# Reading an antibody interface on dihydroorotase, one mutation at a time

The target is dihydroorotase from Flavobacteriaceae.

Target sequence: MIKYLIIFLFSVSFLNAQTYTSETSVEVRVGDLFEIGKPKAKAYKHIDFPKANFIIKKGGIANYKNTEGELVVVTAIKEKKNGVTQVYIRRNDGGRFFGSHTVVKADVNQALSAGELRVL

Starting antibody, heavy-chain then light-chain variable domain, each numbered sequentially: VH: EVQLVQSGAEVKKPGASVKVSCKASGFTFTDAAFHWVRQRPGQGLEWIGWILAENGNTMFDPKFQGKARITVDASISTAYLELSRLRSDDTAVYYCSRRYNDYWGQGTLVTVSS VL: AVVMTQTPLSLPVTLGQPASISCKSSQSLQTSYGKNLLNWFQQRPGQSPKRLIYLASKRASGVPDRFSGSGSGTDFTLKISRVEAEDLGVYYCWQDIRMRLTFGQGTKLEIK

Here is the predicted structure of the unmutated complex.
């Protein structure tokens, strides 16, 4: 159980100064489903929802709490230069976030760790 | 009105290939994903795979990996299924469906016989 | 892979009487927020499939209220309160957990 995590941490200097966190990383594929959860803070930090003024300009309603429980699907995956895995997500029902935005980005592992995305 | 209109029936010999088209209308093509599903005579439904029209990304049932190819042409709002190395047990009706499974094409009969 | 098992595979009915079809999945289809990702489809003879029920219990647009879905987790039921002639055909349960579709074997609804 923890034995492999300890071995991984002890090999940091051998395998580069790689820090393997105690958090479980999820291997993500296009087509994977998640649910939007609750943010730990007042706002989502790891899901890049558009700012309210952009939502309103597109005729949308900026109600971020209403996103909680929405099923989303990964449509693309991009690794950032800092090693963060970024996903592009759409509503699984084909609708628009807030009635205005088809796709949003999320830092998937950070969002999962913070409870902003949840596995099914 | 949403419509998915498929190409006509095909008769092929074993070893040949076939390409079935599915033309979409009544919605923004690039907002959608499309499933391909087949139904062999007297049998239930089999999922082949899907494609995201936005970027062409696909996923296949392992049974069809390497046999099926799914593509889109957004300029004409059309999705395609190509099957290679056809065998007689590939005889089936092939359906396209919009991912949310709320609209289906009329089906395309592909008959494979020597 | 998620295996979908329907019972019965053939269901003889009398018009005007109720019908009930069971679907069991090998894994829970319930999400952490309580949604059940299970669909029911109808295929009339010679026609494309048509969605009847989604999210286990919600009727699709234009579906008569004699059709109802129930169940949660791994056990699901489709009911037709009073079978009509146009209801004859094959019924499939269907799930899409990672957009990978798996189907039940189908249940043929036919006149006794």
């Amino acid at each position: 159980m923890i034995k492999y995590l300890i071995i991984f941490l002890f090999s940091v200097s051998f395998l580069n100064a790689q820090t393997y966190t105690s958090e479980t990383s999820v291997e993500v594929r296009v087509g994977d489903l998640f649910e939007i959860g609750k943010p730990k803070a007042k706002a989502y930090k790891h899901i890049d929802f558009p700012k309210a003024n952009f939502i309103i300009k597109k005729g949308g309603i900026a109600n971020y709490k209403n996103t909680e429980g929405e099923l989303v699907v990964v449509t693309a995956i991009k690794e950032k230069k800092n090693g963060v895995t970024q996903v592009y997500i759409r509503r699984n029902d084909g609708g628009r976030f807030f009635g205005s935005h088809t796709v949003v980005k999320a830092d998937v592992n950070q969002a999962l760790s913070a409870g902003e995305l949840r596995v099914l | 009105e949403v419509q998915l209109v498929q190409s006509g029936a095909e008769v092929k010999k074993p070893g040949a290939s076939v390409k079935v088209s599915c033309k979409a209308s009544g919605f923004t093509f690039t907002d959608a994903a499309f499933h391909w599903v087949r139904q062999r005579p007297g049998q239930g439904l089999e999922w082949i795979g899907w494609i995201l029209a936005e970027n062409g990304n696909t996923m296949f049932d392992p049974k069809f990996q390497g046999k099926a190819r799914i593509t889109v042409d957004a300029s004409i709002s059309t999705a395609y299924l190509e099957l290679s190395r056809l065998r007689s047990d590939d005889t089936a009706v092939y359906y396209c469906s919009r991912r949310y499974n709320d609209y289906w094409g009329q089906g395309t009969l592909v008959t494979v016989s020597s | 892979a998620v295996v979908m098992t329907q019972t019965p595979l053939s269901l003889p009915v009398t018009l005007g009487q109720p019908a009930s079809i069971s679907c069991k999945s090998s894994q829970s289809l319930q999400t952490s927020y309580g949604k059940n990702l299970l669909n029911w489809f109808q295929q009339r003879p010679g026609q494309s499939p048509k969605r009847l029920i989604y999210l286990a219990s919600k009727r699709a647009s234009g579906v008569p209220d004699r059709f109802s879905g129930s169940g949660s987790g791994t056990d699901f039921t489709l009911k037709i309160s009073r079978v009509e002639a146009e209801d004859l055909g094959v019924y499939y349960c269907w799930q899409d957990i990672r957009m990978r579709l798996t189907f039940g074997q189908g249940t043929k609804l036919e006149i006794k």

Everything said here about contacts and outcomes alike is a structure prediction model's view of the interface, not a laboratory measurement, and whether any of these designs really binds is unknown.

## Round 1

Q: What happens when the starting design takes heavy-chain Asp31Ala/Tyr100Met, one mutation in CDR-H1 and one in CDR-H3?

A: The pair is predicted to impair binding, so the starting design remains the best design so far. In that design, heavy-chain Asp31 forms a salt bridge with target Arg96, and its backbone hydrogen-bonds to target Arg90. Heavy-chain Tyr100 lies against target Asn92, Asp93 and Gly94 and hydrogen-bonds to the backbone of Gly94. Neither replacement is placed with confidence. Alanine has no charge to offer Arg96, which may be part of the problem, but the round cannot divide the blame between the two mutations.

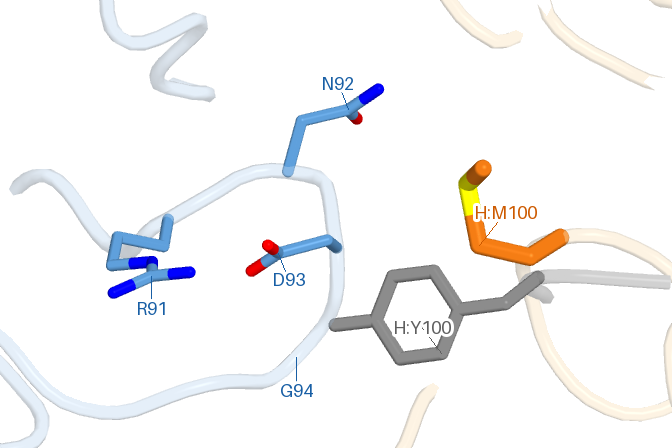
Close-up of heavy-chain Tyr100Met laid onto the earlier design's pose, with the old side chain in gray, the new one in orange and target Arg91, Asn92, Asp93 and Gly94 in blue. Here and below, any dashes link polar atoms that lie close in one sampled model; a bond that most other predictions lack is treated as absent in the text.

## Round 2

Q: Heavy-chain Arg99 is the CDR-H3 neighbor of Tyr100. How does Arg99Phe fare?

A: Predicted binding is reduced, and the starting design is kept. Arg99 hydrogen-bonds to target Asn92, while the model gives no dependable position for Phe99. A likely reason is polarity: phenylalanine's side chain cannot hydrogen-bond to the polar asparagine.

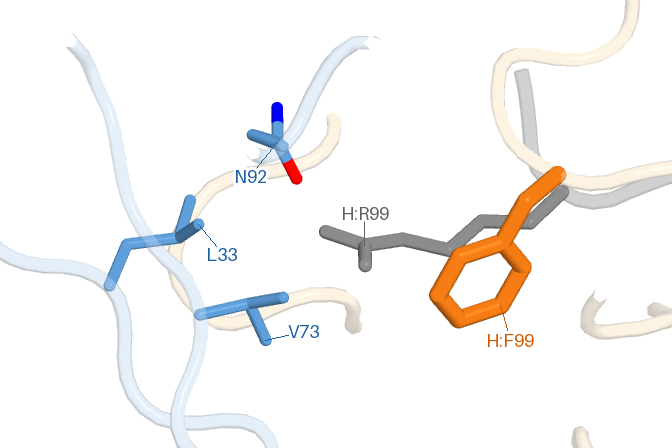
Close-up of heavy-chain Arg99Phe laid onto the earlier design's pose, with target Leu33, Val73 and Asn92.

## Round 3

Q: What does heavy-chain Tyr100Ile do when it is made alone?

A: Predicted binding is essentially unchanged, and the mutation is not carried forward. Tyr100 touches target Asn92, Asp93 and Gly94 and hydrogen-bonds to the Gly94 backbone; Ile100 keeps only the contact with Asp93. Meanwhile, heavy-chain Arg99 now rests against Asn92. That new contact may offset some of what the smaller, nonpolar side chain gives up.

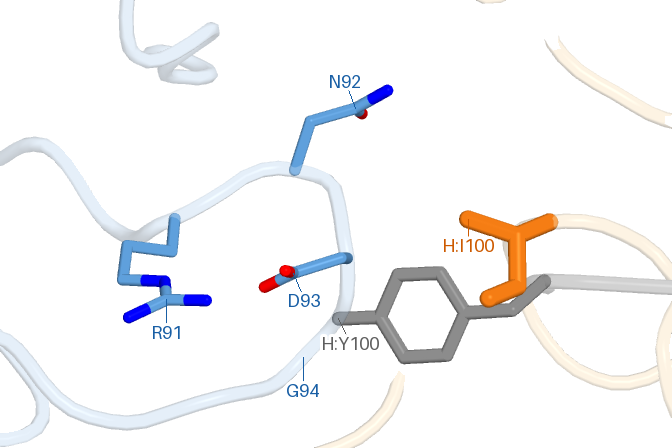
Close-up of heavy-chain Tyr100Ile with target Arg91, Asn92, Asp93 and Gly94.

## Round 4

Q: Heavy-chain Ala33Met/Leu52Phe enlarges one side chain in CDR-H1 and another in CDR-H2. What follows?

A: The pair is predicted to improve binding, and both mutations join the best design so far. Residue 33 has no steady target contact either before or after the change. At position 52, leucine packs against target Thr75 alone, whereas phenylalanine also reaches Val30 and Val73. Light-chain Ile97 gains a contact with target Leu120 as well. The larger nonpolar surface of Phe52 suits the two valines and plausibly helps, though Met33 was never tested apart from it.

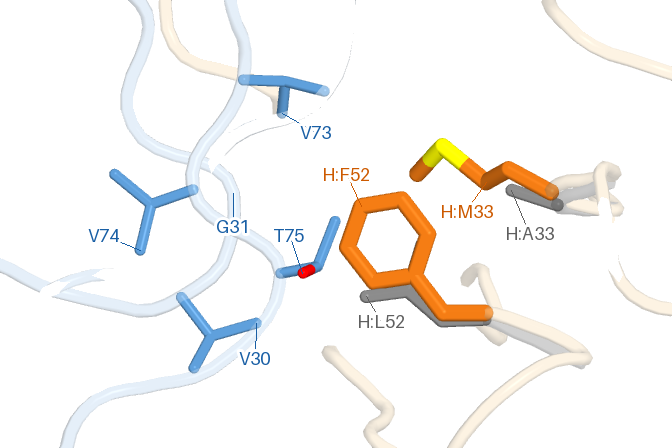
Close-up of heavy-chain Leu52Phe and Ala33Met with target Val30, Gly31, Val73, Val74 and Thr75.

## Round 5

Q: In CDR-L1, what does light-chain Tyr33Asp do?

A: It is expected to hurt binding badly, and the best design so far stands. Tyr33 is a busy residue: it packs against target Glu35, Gly37, Glu68, Gly69 and Arg118, its side chain hydrogen-bonds to Glu68, and its backbone hydrogen-bonds to Glu35. With aspartate, no reliable arrangement emerges. Aspartate lacks the aromatic ring and brings negative charge close to two target glutamates, a probable source of repulsion.

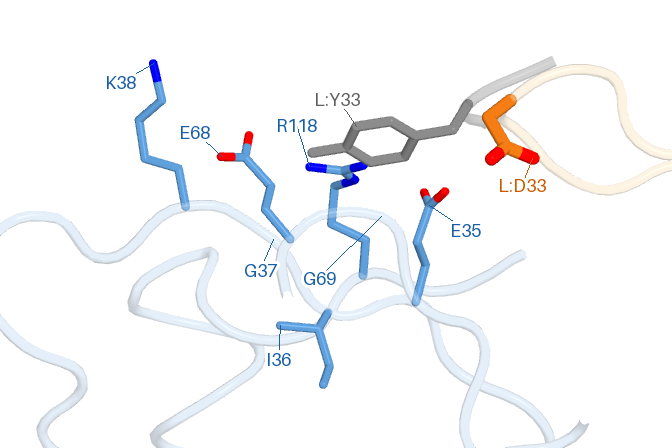
Close-up of light-chain Tyr33Asp with target Glu35, Ile36, Gly37, Lys38, Glu68, Gly69 and Arg118.

## Round 6

Q: Heavy-chain Phe52Arg/Tyr100Phe changes CDR-H2 and CDR-H3 together. Is the pair tolerated?

A: The pair is predicted to impair binding severely, and neither mutation is kept. Before the change, Phe52 covers target Val30, Val73 and Thr75, and Tyr100 covers Asn92, Asp93 and Gly94. Afterward, neither side chain can be located with confidence. A charged arginine is probably a poor match for the valines, but the separate effect of Tyr100Phe remains unknown.

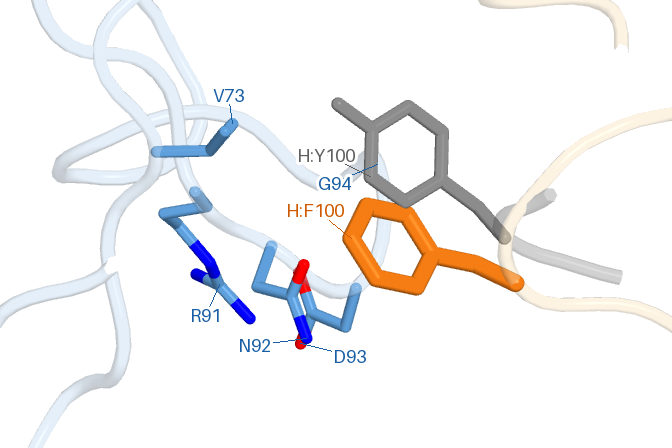
Close-up of heavy-chain Tyr100Phe laid onto the earlier design's pose, with target Val73, Arg91, Asn92, Asp93 and Gly94.

## Round 7

Q: What if two heavy-chain acids become nonpolar, through Asp31Leu/Glu54Ile in CDR-H1 and CDR-H2?

A: Predicted binding is sharply reduced, so both acids stay. Asp31 forms salt bridges with target Arg90 and Arg96, and Glu54 forms another with Arg90. The model cannot settle either replacement. Leucine and isoleucine carry no charge to pair with the arginines, which likely accounts for much of the loss, although the pair does not show which position matters more.

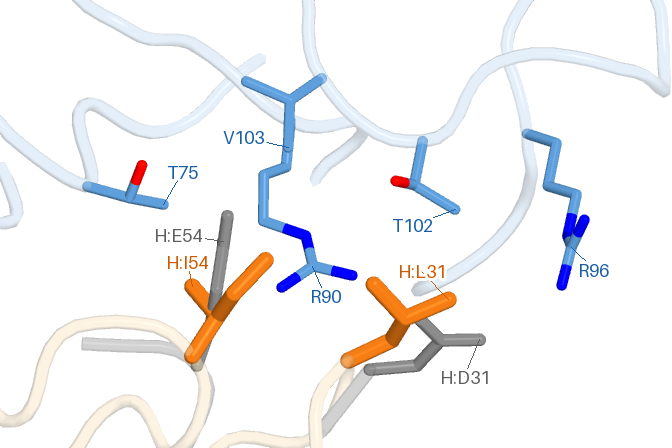
Close-up of heavy-chain Asp31Leu and Glu54Ile laid onto the earlier design's pose, with target Thr75, Arg90, Arg96, Thr102 and Val103.

## Round 8

Q: Heavy-chain Glu54Asp keeps the acid in CDR-H2 but shortens it. Does length matter?

A: Binding is predicted to improve, and Asp54 enters the best design so far. The salt bridge with target Arg90 is present both before and after. The listed difference lies elsewhere: heavy-chain Asp31 gains a hydrogen bond to target Thr102. The shorter acid may allow a better overall fit while preserving the needed charge.

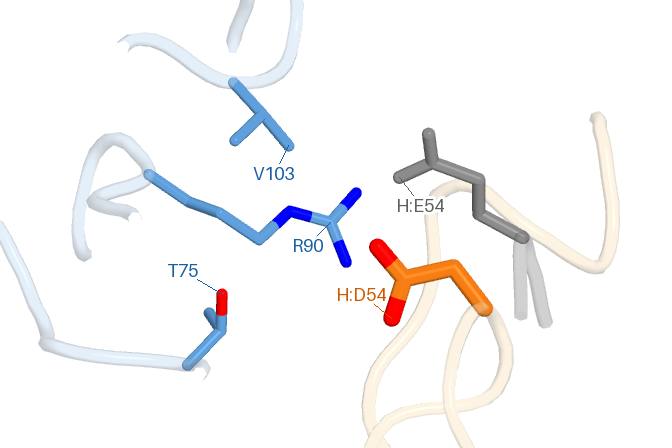
Close-up of heavy-chain Glu54Asp with target Thr75, Arg90 and Val103.

## Round 9

Q: Position 99 in CDR-H3 comes up again, now as heavy-chain Arg99Asn. What does this smaller, uncharged residue do?

A: This mutation is predicted to improve binding and is carried forward. Arg99 hydrogen-bonds to target Asn92, yet Asn99 shows no steady contact with the target at all. The contacts therefore do not explain the gain.

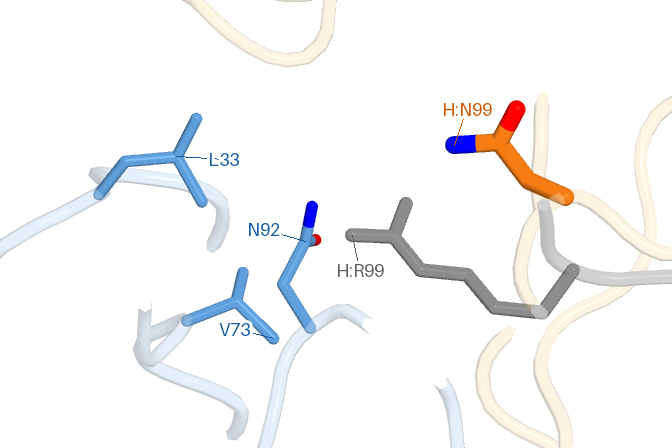
Close-up of heavy-chain Arg99Asn with target Leu33, Val73 and Asn92.

## Round 10

Q: What is the effect of heavy-chain Asp54Asn/Tyr100Arg, which again pairs CDR-H2 with CDR-H3?

A: Predicted binding is reduced, and the best design so far is unaltered. Asp54 holds a salt bridge with target Arg90; Asn54 makes only a marginal contact with Val103. Residue 100 touches Asn92 and Asp93 both as tyrosine and as arginine. Nearby, heavy-chain Phe52 gains a contact with Arg90, while the backbone of heavy-chain Thr30 loses its hydrogen bond to that same arginine. The missing charge at position 54 is a reasonable suspect, but the two mutations are not separated.

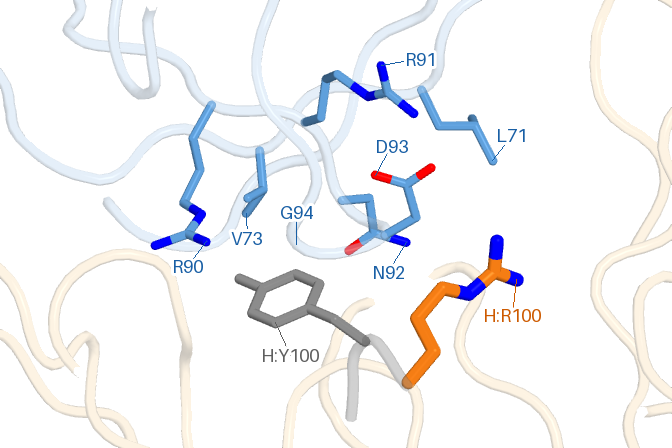
Close-up of heavy-chain Tyr100Arg with target Leu71, Val73, Arg90, Arg91, Asn92, Asp93 and Gly94.

## Round 11

Q: Heavy-chain Asp31Met changes the CDR-H1 acid by itself. Can methionine stand in?

A: It is expected to hurt binding greatly, and Asp31 is retained. This aspartate forms a salt bridge with target Arg96 and a hydrogen bond to Thr102, while its backbone hydrogen-bonds to Arg90. No trustworthy placement is found for Met31. Since methionine is uncharged, the loss of attraction to Arg96 probably contributes.

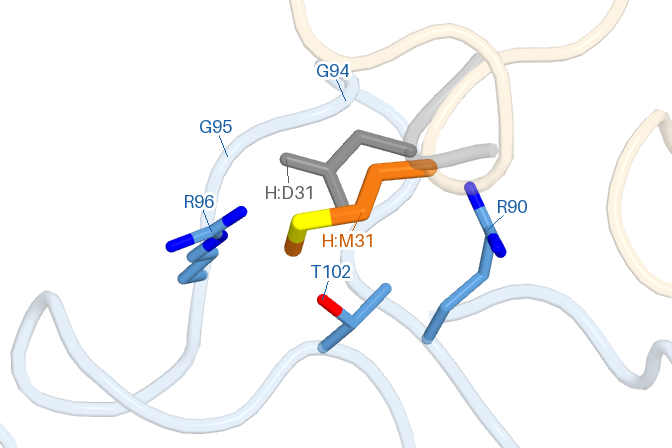
Close-up of heavy-chain Asp31Met laid onto the earlier design's pose, with target Arg90, Gly94, Gly95, Arg96 and Thr102.

## Round 12

Q: In CDR-H2, heavy-chain Phe52His exchanges one aromatic ring for another. Is a ring enough?

A: Predicted binding is reduced by a large margin, and Phe52 stays. The phenylalanine packs on target Val30, Val73 and Thr75, while the histidine has no well-defined position. Histidine is aromatic but much more polar, so it is probably less at home beside the valines.

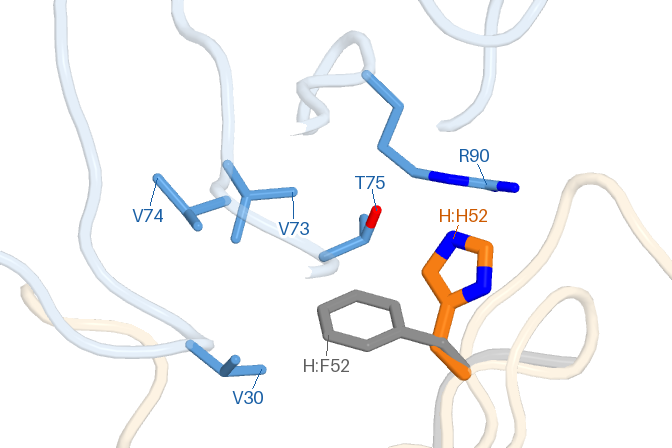
Close-up of heavy-chain Phe52His laid onto the earlier design's pose, with target Val30, Val73, Val74, Thr75 and Arg90.

## Round 13

Q: What happens when heavy-chain Tyr100Gln in CDR-H3 is joined by light-chain Ser32Trp in CDR-L1?

A: The combination is predicted to improve binding, and both mutations are adopted. Gln100 keeps the contacts with target Asn92 and Asp93 that Tyr100 had. Ser32 hydrogen-bonds to Glu35 and Arg118 through its side chain; Trp32 gives up those bonds but packs on Arg118, and the backbone hydrogen bond to Glu35 persists. Light-chain Tyr33 loses its own contact with Arg118. Tryptophan's broad aromatic surface may suit Arg118, but the gain belongs to the pair.

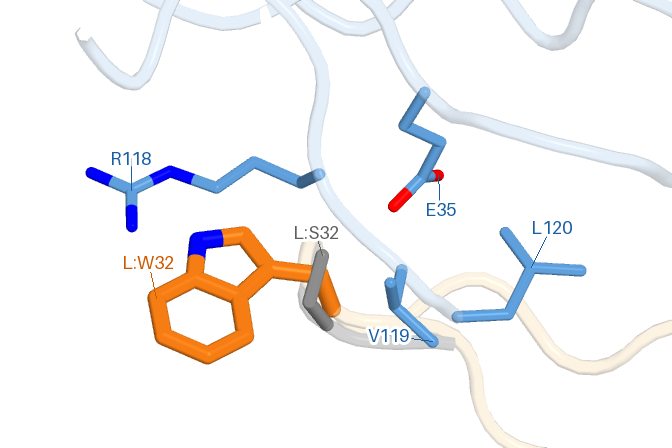
Close-up of light-chain Ser32Trp with target Glu35, Arg118, Val119 and Leu120.

## Round 14

Q: How does the design respond to heavy-chain Phe52Tyr/light-chain Thr31Ile, in CDR-H2 and CDR-L1?

A: The pair is predicted to impair binding severely, and neither mutation is kept. Phe52 packs on target Val30, Val73 and Thr75. Light-chain Thr31 hydrogen-bonds to Glu35 and packs on Glu35 and Leu120. The model is unsure of both new side chains. Isoleucine cannot make a side-chain hydrogen bond to Glu35, and tyrosine adds a polar group near the valines; either could matter, and the round does not say which.

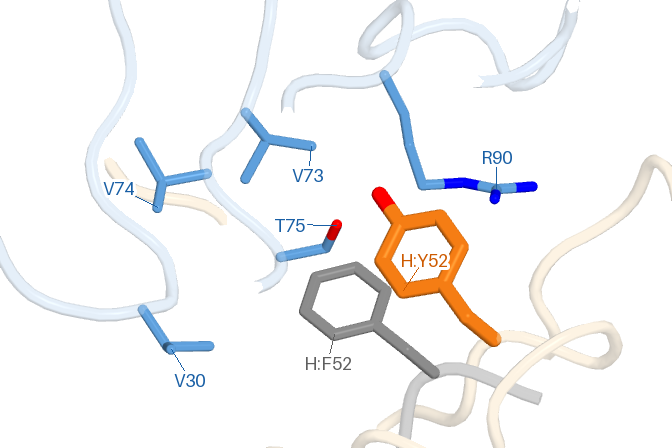
Close-up of heavy-chain Phe52Tyr with target Val30, Val73, Val74, Thr75 and Arg90.

## Round 15

Q: Light-chain Leu37Gly, in CDR-L1, removes nearly a whole side chain. What does that cost?

A: Binding is predicted to weaken, and Leu37 remains. Leucine packs on target Leu71; glycine has no steady contact. Light-chain Lys35 now touches Leu71 but loses its salt bridge with Glu35, and light-chain Thr31 no longer packs on Glu35. Heavy-chain Asn99 gains a contact with Gly94. The loss of nonpolar surface against Leu71 is a likely contributor.

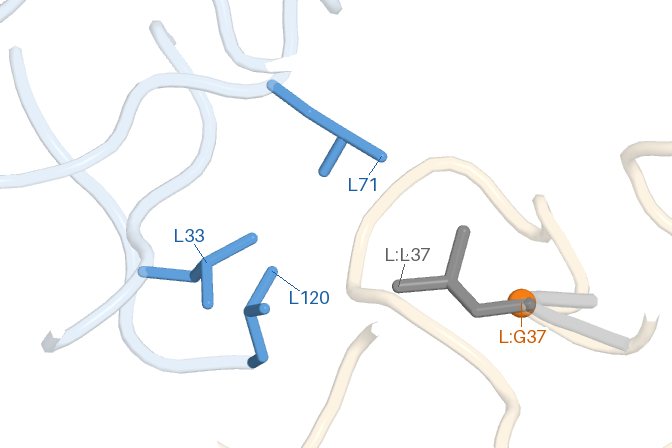
Close-up of light-chain Leu37Gly with target Leu33, Leu71 and Leu120.

## The best design overall

The best design is the one reached in round 13. It carries heavy-chain Ala33Met/Leu52Phe/Glu54Asp/Arg99Asn/Tyr100Gln and light-chain Ser32Trp, and its predicted binding is greatly improved over the start.

Final antibody, heavy-chain then light-chain: VH: EVQLVQSGAEVKKPGASVKVSCKASGFTFTDAMFHWVRQRPGQGLEWIGWIFADNGNTMFDPKFQGKARITVDASISTAYLELSRLRSDDTAVYYCSRNQNDYWGQGTLVTVSS VL: AVVMTQTPLSLPVTLGQPASISCKSSQSLQTWYGKNLLNWFQQRPGQSPKRLIYLASKRASGVPDRFSGSGSGTDFTLKISRVEAEDLGVYYCWQDIRMRLTFGQGTKLEIK

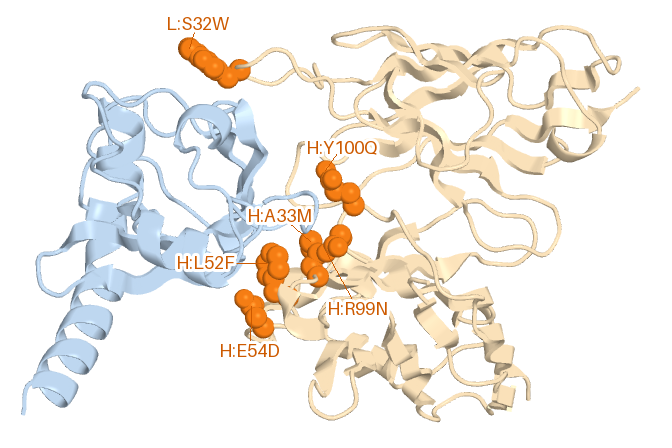
The whole final complex, with the target in pale blue, the binder in pale orange and the side chains that differ from the start as orange spheres.

## What this target wants from a binder

The predictions favor acids facing target Arg90 and Arg96. At heavy-chain position 31, aspartate is best kept: methionine alone is costly, and the pairs containing alanine or leucine also do poorly. At heavy-chain position 54, a short acid is favored over a longer one, and the pairs that remove its charge fare worse.

Heavy-chain position 52 favors a large, nonpolar ring against target Val30, Val73 and Thr75. Histidine fails there on its own; arginine and tyrosine appear only in failing pairs, so the case against them is less certain.

In the light chain, Tyr33 should stay aromatic and free of negative charge beside target Glu35 and Glu68, and Leu37 should keep its nonpolar bulk against Leu71. Thr31, with its hydrogen bond to Glu35, looks worth keeping, though its only test came in a pair. Tryptophan at position 32 is promising beside Arg118, with the same reservation.

CDR-H3 is harder to read. Position 99 favors asparagine over arginine and disfavors phenylalanine, for reasons the contacts only partly suggest. Position 100 accepts isoleucine with little change, and glutamine belongs to a successful pair, so tyrosine does not appear essential near target Asn92 and Asp93.